The target is the SH3b domain-containing protein from Sphingomonas, perhaps a single domain of it.

Target sequence: MMRAGPGRNYPGVWLYKRRDLPIRVVKTYPNWRMIEDPDGTRGWMLVSLLSDRRTAIVKKGEARPIHAKADQSSRVRYNAEQGVVGRIEHCSGGWCHIAIGKREGYIRISDIWGVSDGETVD

Starting binder, 84 residues: RRRFGADSDAEPPNRYASAILLADLFQSPSFLDFVRRKLGPDAPRRARALGGIPDNEADIDQQEEFLERHQEVVEEFKRREAAR

In silico complex, binder last:
């Protein structure tokens, strides 16, 4: 749950129900982290409810192509709809290898939220 | 190198991560078994009683109280799961 402050004495603001939702840690406090969600909403979560496993969410708008290789000219395997969440396996050169269930391929970092521009993820 | 590496590993801000669902954690057999081994048989009974889908803030608060009280055990569990 996201709370209004760094403590259980603060009211809940939102209960996240999506598994593996990507978040950004923006501030720390003992046992608590201020996080930012994909919609830009900020609040506090217990550190125990955060995972260092990397995920990303497909940005709003039209479906985004998932390619066979980290190359714009490579074959499109799938089109990912906005709001789809996938696991990030690695990122380099503006591309991430993303897994959504049993499907996998390469998506542009600019098409997802959960990876910084220019970031390398191993 | 120096202790600064450890301070950096203390979770600097401006990093991406992912959220764990309360229900998924408390319904995890591997989590409940790990809690039993670390805290004894009474702790998994209490954690299992809390393992329902929370319908209100009071249920969520009880689940969070358990996590906060046993944070070191929970963080060790998460670390072991990541290594698999």
């Amino acid at each position: 749950m996201m709370r209004a402050g760094p403590g259980r004495n603060y009211p809940g603001v939102w209960l996240y129900k999506r598994r593996d939702l990507p978040i950004r840690v923006v501030k720390t406090y003992p046992n608590w982290r201020m996080i930012e969600d994909p919609d830009g909403t900020r609040g506090w979560m217990l550190v125990s409810l955060l995972s260092d496993r990397r995920t990303a969410i497909v940005k709003k708008g039209e479906a985004r192509p998932i390619h066979a290789k980290a190359d714009q000219s490579s074959r499109v395997r799938y089109n990912a709809e906005q709001g789809v969440v996938g696991r990030i396996e690695h990122c380099s050169g503006g591309w991430c290898h993303i897994a959504i269930g049993k499907r996998e391929g390469y998506i542009r970092i600019s098409d997802i939220w959960g990876v910084s521009d220019g970031e390398t993820v191993d | 190198r120096r202790r600064f590496g450890a301070d950096s590993d203390a979770e600097p801000p401006n990093r991406y991560a992912s959220a764990i669902l309360l229900a998924d954690l408390f319904q995890s057999p591997s989590f409940l078994d790990f809690v039993r081994r670390k805290l004894g048989p009474d702790a998994p009974r209490r954690a299992r009683a809390l393992g329902g889908i929370p319908d209100n803030e009071a249920d969520i608060d009880q689940q969070e109280e358990f996590l906060e009280r046993h944070q070191e055990v929970v963080e060790e569990f998460k670390r072991r799961e990541a290594a698999r």

Every structure here is computed, and every verdict on binding is a judgment of those modelled complexes, not a measurement.

## Ile60, Glu65, Glu68 and Glu75

Take four positions on the binder's helix 5. Ile60 packs on the target's Met1 and Leu15, Glu65 on its Arg8. Glu68 forms a salt bridge with Arg8, hydrogen-bonds Trp32 and packs on Asn31 and Leu46, while Glu75 hydrogen-bonds Ser48. Does Ile60→Leu + Glu65→Ile + Glu68→Asp + Glu75→Ile compromise predicted binding relative to the parent sequence?

Yes, badly. Asp68 keeps the salt bridge but loses Trp32 and Asn31; Ile65 only grazes Arg8, and Ile75 packs on Val47 instead of bonding to Ser48. The likely reason is that greasy side chains replace acids beside a positive, polar surface. The parent sequence stays.

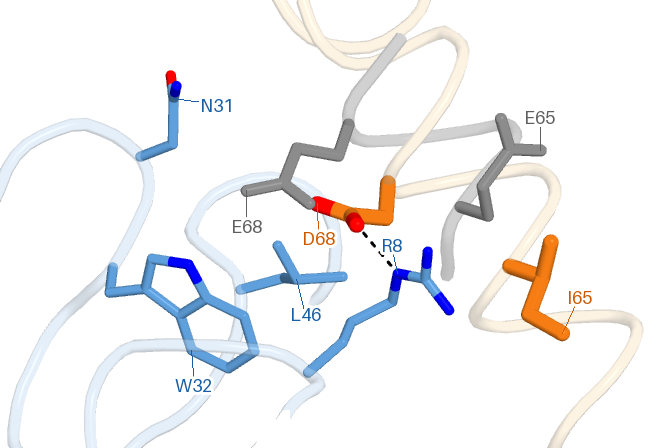
Close-up of Glu68→Asp and Glu65→Ile, with the old side chains in gray, the new ones in orange and the target's Arg8, Asn31, Trp32 and Leu46 in blue. In every panel, a dashed line is a polar contact in that particular model; the text follows the consensus of the predictions, so the two can differ.

## Asn14, Ala19, Leu21 and Leu67

Asn14, in a binder loop, hydrogen-bonds the target's Arg24 and pairs backbone to backbone with Val25. Ala19, on strand 1, pairs the same way with the target's Leu21. The binder's own Leu21 packs on Lys17, Arg18 and Arg19, and Leu67 on Ser48 and Leu49. Can you tell me whether Asn14→Trp + Ala19→Tyr + Leu21→Glu + Leu67→Tyr improves or worsens predicted binding?

It worsens it, by a wide margin. The model no longer settles on a trustworthy placement, so there are no new contacts to read. Three bulky aromatics arriving together may simply not fit, but nothing here says which substitution matters most. The parent sequence is unchanged.

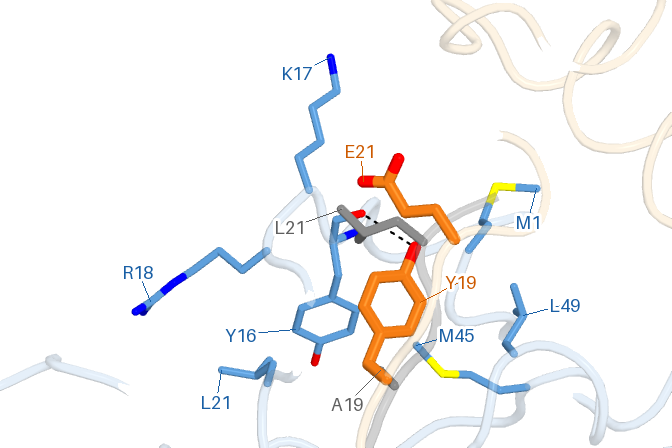
Close-up of Ala19→Tyr and Leu21→Glu, with the target's Met1, Tyr16, Lys17, Arg18, Leu21, Met45 and Leu49.

## Arg15, Ala17, Leu22 and Glu65

On strand 1, Arg15 pairs with the target's Val25 through the backbone, packs on it, and forms a salt bridge with Asp52. Ala17 pairs with and packs on Ile23. Leu22, at the start of helix 2, packs on Leu49, and Glu65 on Arg8. Had we chosen Arg15→Met + Ala17→Leu + Leu22→Met + Glu65→Trp, would the binder be expected to hold the target more firmly?

No, less firmly. Leu17 reaches further, to Val25, Leu50, Ser51 and Asp52, while Met22 and Trp65 keep their partners. Met15, though, cannot form the salt bridge with Asp52. Lost charge at 15 and 65 probably outweighs the added packing. We keep the parent sequence.

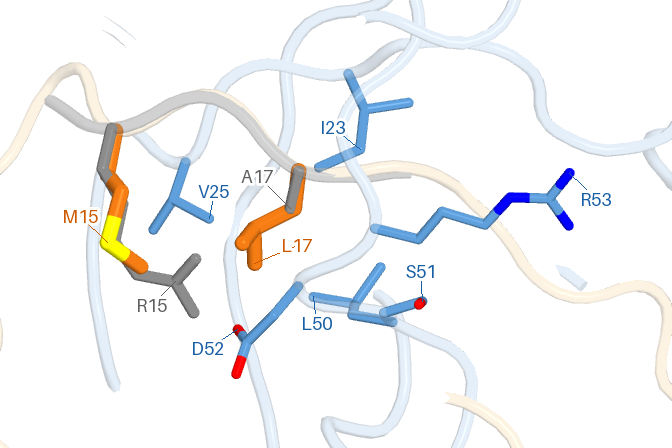
Close-up of Ala17→Leu and Arg15→Met, with the target's Ile23, Val25, Leu50, Ser51, Asp52 and Arg53.

## Pro13, Tyr16, Ala17 and Leu22

Pro13, in the loop before strand 1, just brushes the target's Val25, Val26 and Lys27. The binder's Tyr16 packs on Arg24, Arg54, Trp113, Gly114, Val115 and Ser116. Ala17 and Leu22 lie against Ile23 and Leu49. Does Pro13→Val + Tyr16→Leu + Ala17→Ile + Leu22→Trp compromise predicted binding?

Yes, heavily. Val13 gains packing and a backbone bond to Val26, and Ile17 spreads onto Val25, Leu50 and Asp52. Leu16, however, no longer packs on Arg54 or Ser116. An aliphatic chain is probably a poor stand-in for an aromatic ring between arginines and a tryptophan. The parent sequence carries on.

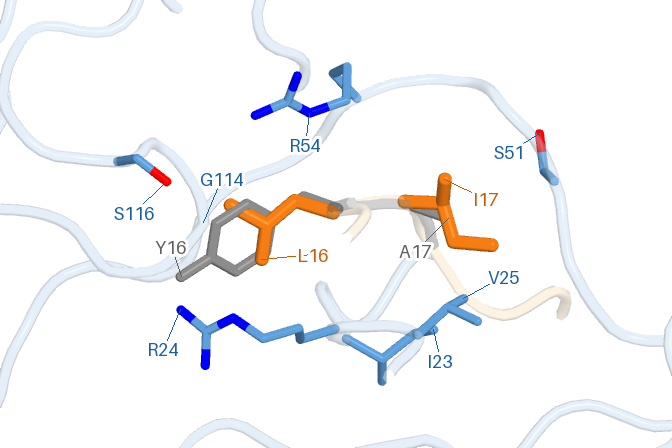
Close-up of Tyr16→Leu and Ala17→Ile, with the target's Ile23, Arg24, Val25, Ser51, Arg54, Gly114 and Ser116.

## Ile20, Glu64, Glu65 and Glu75

Ile20, on strand 1, pairs with the target's Leu49 and packs on Leu49, Leu50 and Ser51. On helix 5, Glu64 forms a salt bridge with Arg3 and packs on Arg8 and Leu46; Glu65 packs on Arg8; Glu75 bonds to Ser48. Can you say whether Ile20→Met + Glu64→Tyr + Glu65→Asp + Glu75→Asn improves or worsens predicted binding?

It worsens it. Tyr64 finds Met1, Leu46 and Leu49 but gives up Arg3 and Arg8. Met20 loses Leu50, and Asp65 and Asn75 make only glancing contact. Trading an acid for a neutral ring near two arginines is a plausible cost. The parent sequence holds its place.

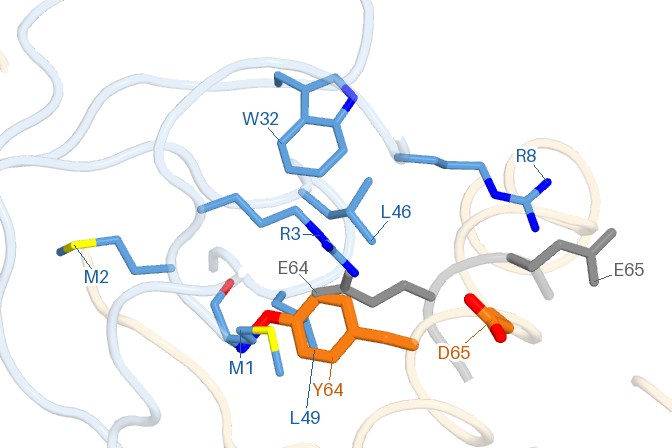
Close-up of Glu64→Tyr and Glu65→Asp, with the target's Met1, Met2, Arg3, Arg8, Trp32, Leu46 and Leu49.

## Glu11, Tyr16, Ser18 and Ile60

Glu11, in a loop, forms a salt bridge with the target's Arg33. Tyr16 sits among Arg24, Arg54 and the Trp113 to Ser116 stretch. Ser18 packs on Asp20 and Thr55, pairs with Ser51 and bonds to the backbone of Arg53. Ile60 touches Met1 and Leu15. Had we picked Glu11→Tyr + Tyr16→Trp + Ser18→Phe + Ile60→Gln, would the predicted grip be tighter?

No, much looser. Yet Tyr11 gathers new contacts from Arg33 to Asp52, Trp16 hydrogen-bonds Ser116, and Gln60 keeps both partners. Phe18 loses the side-chain bond to Arg53, and the salt bridge to Arg33 is gone. Those losses may contribute, but the contacts do not really explain so large a drop. The parent sequence remains.

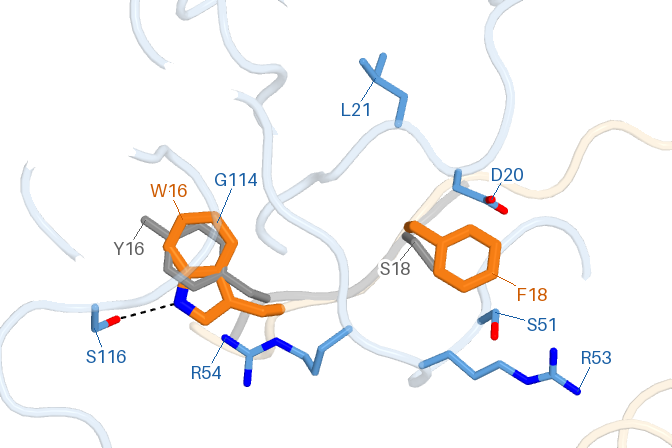
Close-up of Tyr16→Trp and Ser18→Phe, with the target's Asp20, Leu21, Ser51, Arg53, Arg54, Gly114 and Ser116.

## Pro12 and Ala19

Pro12, in the loop before strand 1, has no steady target contact. Ala19 pairs with the target's Leu21 through the backbone, but its small side chain adds no packing. Does Pro12→Gln + Ala19→Ile compromise predicted binding?

No, it's an improvement. Ile19 keeps the backbone pairing and now packs on the target's Tyr16, Leu21, Ile23 and Met45. Gln12 still touches nothing steadily. Added greasy surface among nonpolar neighbors is the likely reason, though the two substitutions are not separated. This mutant becomes the parent sequence.

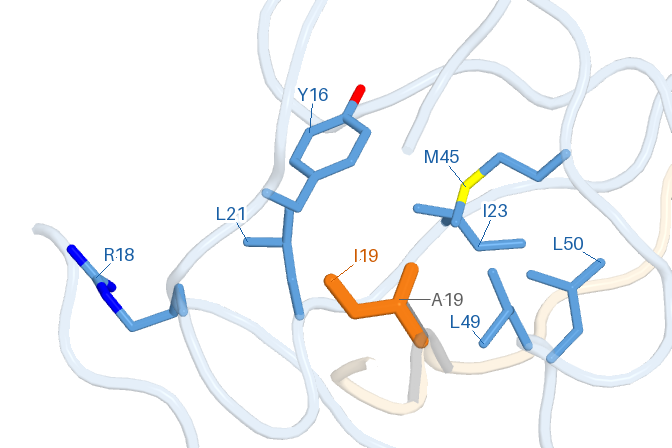
Close-up of Ala19→Ile, with the target's Tyr16, Arg18, Leu21, Ile23, Met45, Leu49 and Leu50.

## Ala10 and Asn14

Ala10, on helix 1, makes no steady contact with the target. Asn14 bonds to Arg24 and pairs with Val25. Can you tell me whether Ala10→Leu + Asn14→Gly improves or worsens predicted binding?

Neither; it looks neutral. Gly14 merely grazes Arg24 and Val25, and Leu10 still touches nothing. Arg15 also stops packing on Val25, but it no longer crowds the like-charged Arg33, which may offset some of the loss. The parent sequence stays as it is.

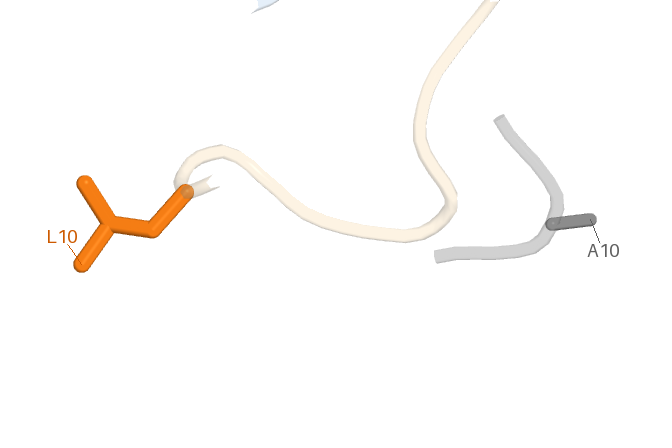
Close-up of Ala10→Leu, the old binder laid onto the new pose, with no target residue near enough to be drawn.

## Asp9, Ala10, Asn14 and Val74

Now the same pair returns with company. Asp9, on helix 1, has no steady contact, and Val74, on helix 5, only skims the target's Ser48. Had we chosen Asp9→Ala + Ala10→Leu + Asn14→Gly + Val74→Ile, would the binder be expected to hold on more firmly?

Yes, more firmly. Ala9 and Leu10 touch nothing steadily, Gly14 and Ile74 only lightly. Elsewhere, Ile19 adds a backbone bond to Asp20, and Glu57 forms a salt bridge with Arg3. Since the pair at 10 and 14 is neutral by itself, the gain seems to need Ala9, Ile74 or both; the direct contacts don't say why. This mutant is the new parent sequence.

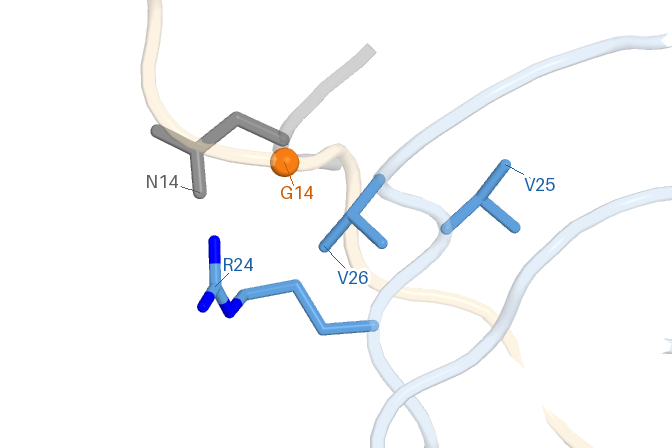
Close-up of Asn14→Gly, with the target's Arg24, Val25 and Val26.

## Ala17 and Glu65

Ala17 now shows only its backbone pairing with the target's Ile23, and Glu65 packs on Arg8. Does Ala17→Val + Glu65→Arg compromise predicted binding?

Yes, it does. Val17 keeps the pairing and packs on Ile23, Val25 and Asp52. Arg65 still packs on Arg8, but with like charges side by side, and that repulsion is the likelier culprit. The parent sequence stands.

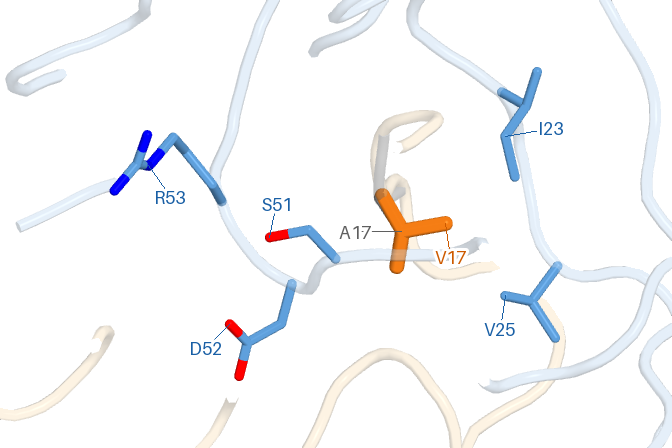
Close-up of Ala17→Val, with the target's Ile23, Val25, Ser51, Asp52 and Arg53.

## Arg15 and Ile74

Arg15 now holds only its backbone pairing with the target's Val25, and Ile74 just skims Ser48. Can you tell whether Arg15→Ala + Ile74→Ser improves or worsens predicted binding?

It worsens it, severely. The modelled placement is too uncertain to yield contacts. Both substitutions shrink a side chain, and Arg15 also loses its charge, but the old contacts are too slight to explain the size of the fall. The parent sequence is kept.

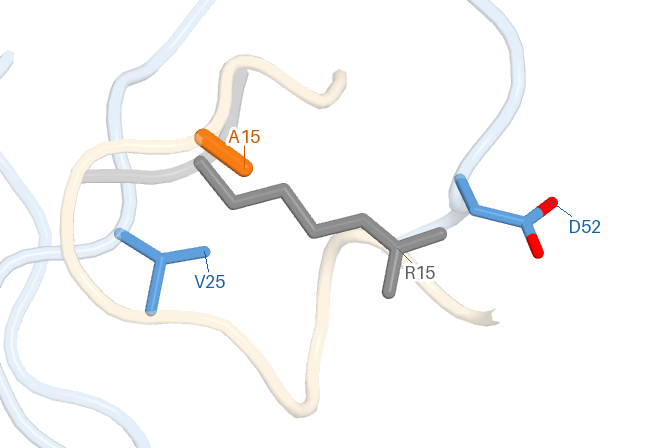
Close-up of Arg15→Ala, with the target's Val25 and Asp52.

## Ala17 and Asp59

Valine comes back at 17, where alanine pairs with the target's Ile23. Its partner this time is Asp59, on helix 5, which has no steady target contact. Had we chosen Ala17→Val + Asp59→Ile, would the predicted hold be firmer?

No, about as firm as before. Val17 again packs on Ile23, Val25 and Asp52, and Ile59 touches nothing steadily. Tyr16 loses Arg54 and Ile19 its bond to Asp20, which may cancel the gain. Valine at 17 therefore looks tolerable, which adds to the suspicion about Arg65. The parent sequence does not change.

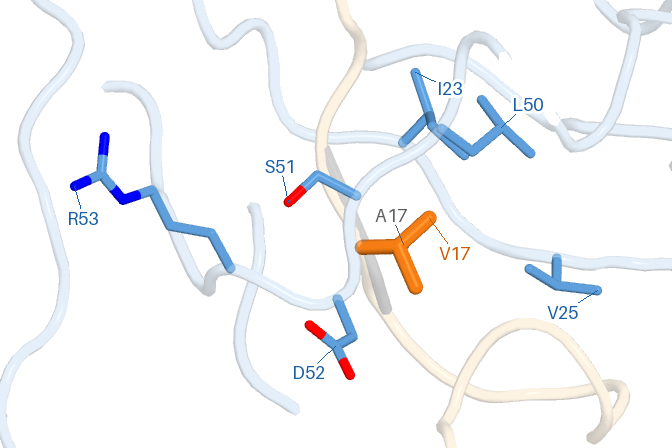
Close-up of Ala17→Val, with the target's Ile23, Val25, Leu50, Ser51, Asp52 and Arg53.

## Glu64 and Glu75

Glu64 forms a salt bridge with the target's Arg3 and packs on Arg3, Arg8 and Leu46. Glu75 hydrogen-bonds Ser48. Does Glu64→Gln + Glu75→Lys compromise predicted binding?

Yes, strongly. Gln64 still hydrogen-bonds Arg3 and packs on Arg8 and Leu46, but it carries no charge. Lys75 turns to Asn31 and abandons Ser48. Removing one negative charge and adding a positive one suits an arginine-rich surface poorly. We stay with the parent sequence.

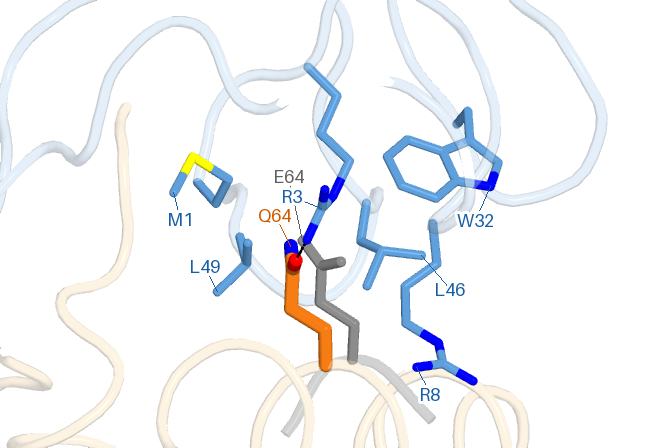
Close-up of Glu64→Gln, with the target's Met1, Arg3, Arg8, Trp32, Leu46 and Leu49.

## Tyr16 and Glu75

The binder's Tyr16 packs on Arg24, Arg54, Trp113, Gly114, Val115 and Ser116, while Glu75 bonds to Ser48. Can you tell me whether Tyr16→Phe + Glu75→Asp improves or worsens predicted binding?

It worsens it. Phe16 keeps every one of those packing partners. Asp75, one carbon shorter, only brushes Val47 and Ser48, so the lost hydrogen bond is the visible suspect, though losing tyrosine's hydroxyl may matter too. The parent sequence remains in place.

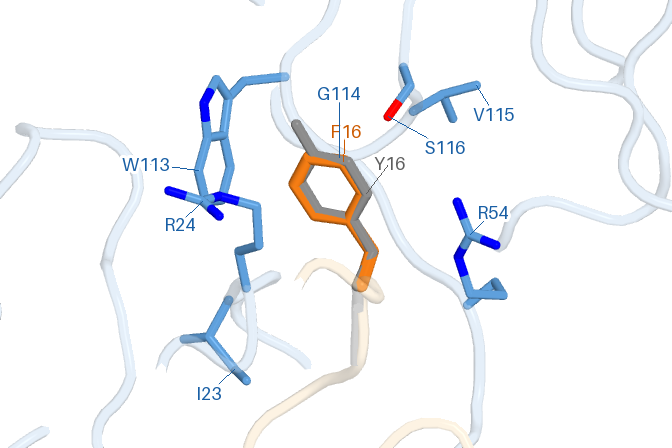
Close-up of Tyr16→Phe, with the target's Ile23, Arg24, Arg54, Trp113, Gly114, Val115 and Ser116.

## Tyr16, Leu25, Gln71 and Glu75

What if we offer the arginines a charge at 16 instead of a ring? Leu25, on helix 2, barely meets the target's Ser48, Gln71 packs on Val47, and Glu75 bonds to Ser48. Had we chosen Tyr16→Asp + Leu25→Glu + Gln71→Arg + Glu75→Ala, would the predicted hold be firmer?

No, far weaker. Asp16 does form salt bridges with Arg24 and Arg54, and Glu25 forms one with Arg53. But Asp16 loses Trp113, Val115 and Ser116 and sits near the like-charged Glu119. Arg71 bonds to Asn31, and Ala75 touches nothing steadily. New charge pairs apparently do not repay the lost aromatic packing. The parent sequence survives.

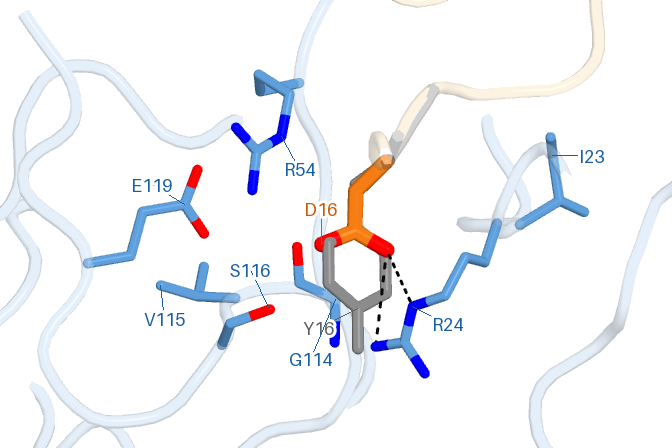
Close-up of Tyr16→Asp, with the target's Ile23, Arg24, Arg54, Gly114, Val115, Ser116 and Glu119.

## Leu21 and Glu65

The binder's Leu21, in the loop after strand 1, packs on the target's Lys17, Arg18 and Arg19, and Glu65 packs on Arg8. Does Leu21→Gln + Glu65→Leu compromise predicted binding?

Yes, it does. Gln21 hydrogen-bonds the backbone of Lys17 and the side chain of Arg19, but its packing is gone. Leu65 still packs on Arg8, without the opposite charge. Either loss could be responsible. The parent sequence is retained.

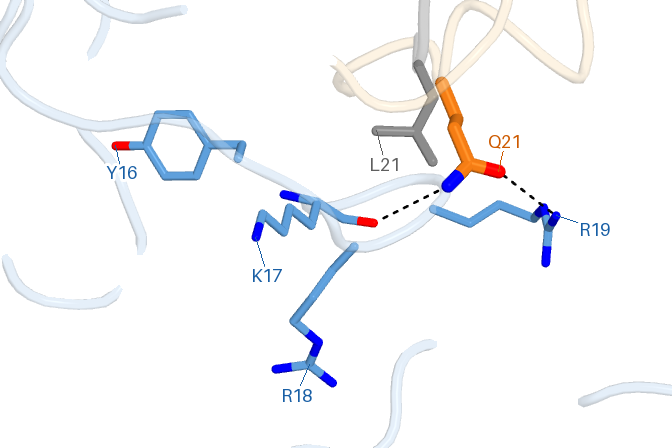
Close-up of Leu21→Gln, with the target's Tyr16, Lys17, Arg18 and Arg19.

## Ile20, Glu64, Glu65 and Glu75

Ile20 pairs with the target's Leu49 and packs on Leu49, Leu50 and Ser51. Glu64 bridges to Arg3, Glu65 leans on Arg8, and Glu75 bonds to Ser48. Can you say whether Ile20→Asn + Glu64→Leu + Glu65→Tyr + Glu75→His improves or worsens predicted binding?

It worsens it greatly. Asn20 keeps only the backbone pairing, Leu64 packs on Met1 alone, Tyr65 stays on Arg8, and His75 moves to Asn31 and Val47. A polar group on a greasy patch and three lost acids near arginines are a likely combined cause. The parent sequence continues.

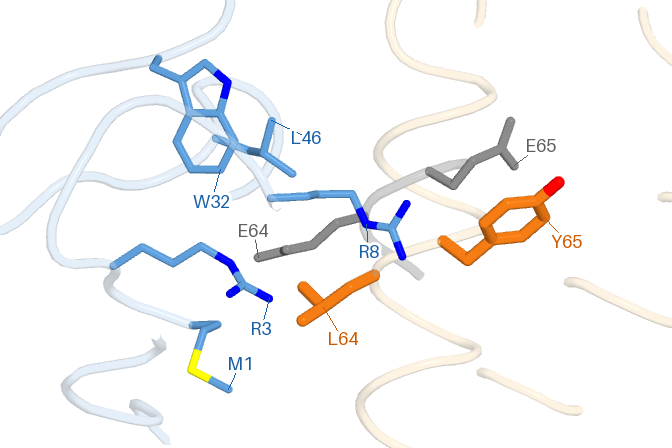
Close-up of Glu64→Leu and Glu65→Tyr, with the target's Met1, Arg3, Arg8, Trp32 and Leu46.

## Gly14, Ile19, Ile20 and Leu21

Gly14 only grazes the target's Arg24, Val25 and Val26. Ile19 pairs with Asp20 and Leu21 and packs on Tyr16, Leu21, Ile23 and Met45. Ile20 sits on Leu49, Leu50 and Ser51, and the binder's Leu21 on Lys17, Arg18 and Arg19. Had we chosen Gly14→Asn + Ile19→Leu + Ile20→Asn + Leu21→Thr, would the binder be expected to hold more firmly?

No, far less firmly. Asn14 regains its bonds to Arg24 and Val25, and Leu19 keeps every contact of Ile19. Asn20 loses Ser51, and Thr21 packs only on Arg19. Smaller or more polar side chains at 20 and 21 probably cost the most. The parent sequence is not replaced.

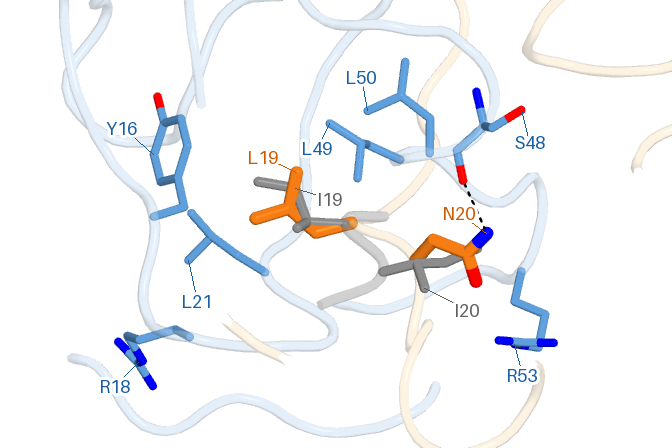
Close-up of Ile19→Leu and Ile20→Asn, with the target's Tyr16, Arg18, Leu21, Ser48, Leu49, Leu50 and Arg53.

## What this target wants

The overall best is the mutant that brings in Asp9→Ala + Ala10→Leu + Asn14→Gly + Val74→Ile on top of Pro12→Gln + Ala19→Ile. It is predicted to bind far better than the starting binder.

Final sequence: RRRFGADSALEQPGRYASIILLADLFQSPSFLDFVRRKLGPDAPRRARALGGIPDNEADIDQQEEFLERHQEVIEEFKRREAAR

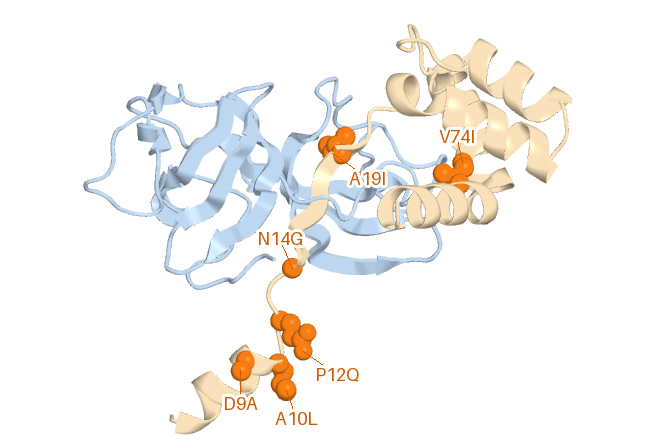
The whole final complex, target in pale blue and binder in pale orange, with the side chains that differ from the start as orange spheres.

So what do the predictions favor? First, a strand whose backbone pairs with the target, carrying greasy side chains where the target is greasy. Isoleucine at 19 comes with a gain, and leucine makes the same contacts but is seen only in a losing group. Isoleucine at 20 looks worth keeping, since methionine and asparagine both appear in weaker mutants. At 17, alanine serves and valine seems tolerable; leucine and isoleucine add contacts without a predicted gain.

Second, an aromatic ring at 16, among the target's Arg24, Arg54 and Trp113. Tyrosine is the safest choice: leucine, tryptophan, phenylalanine and aspartate all come in losing mutants, always with other substitutions. Leucine at 21 likewise outlasts glutamate, glutamine and threonine.

Third, acids on helix 5 facing the target's Arg3 and Arg8. Glutamate at 64 and 65 is favored over every replacement tried, and at 68 over aspartate, in its single trial. Glutamate at 75 is different: its role is the hydrogen bond to Ser48, which all six replacements lose. Avoid greasy or positive side chains at these four positions, while remembering that each was changed only in company.

Last, contact counts mislead. Several mutants gain contacts and are still predicted to bind worse, while the second improvement includes substitutions that hardly touch the target at all.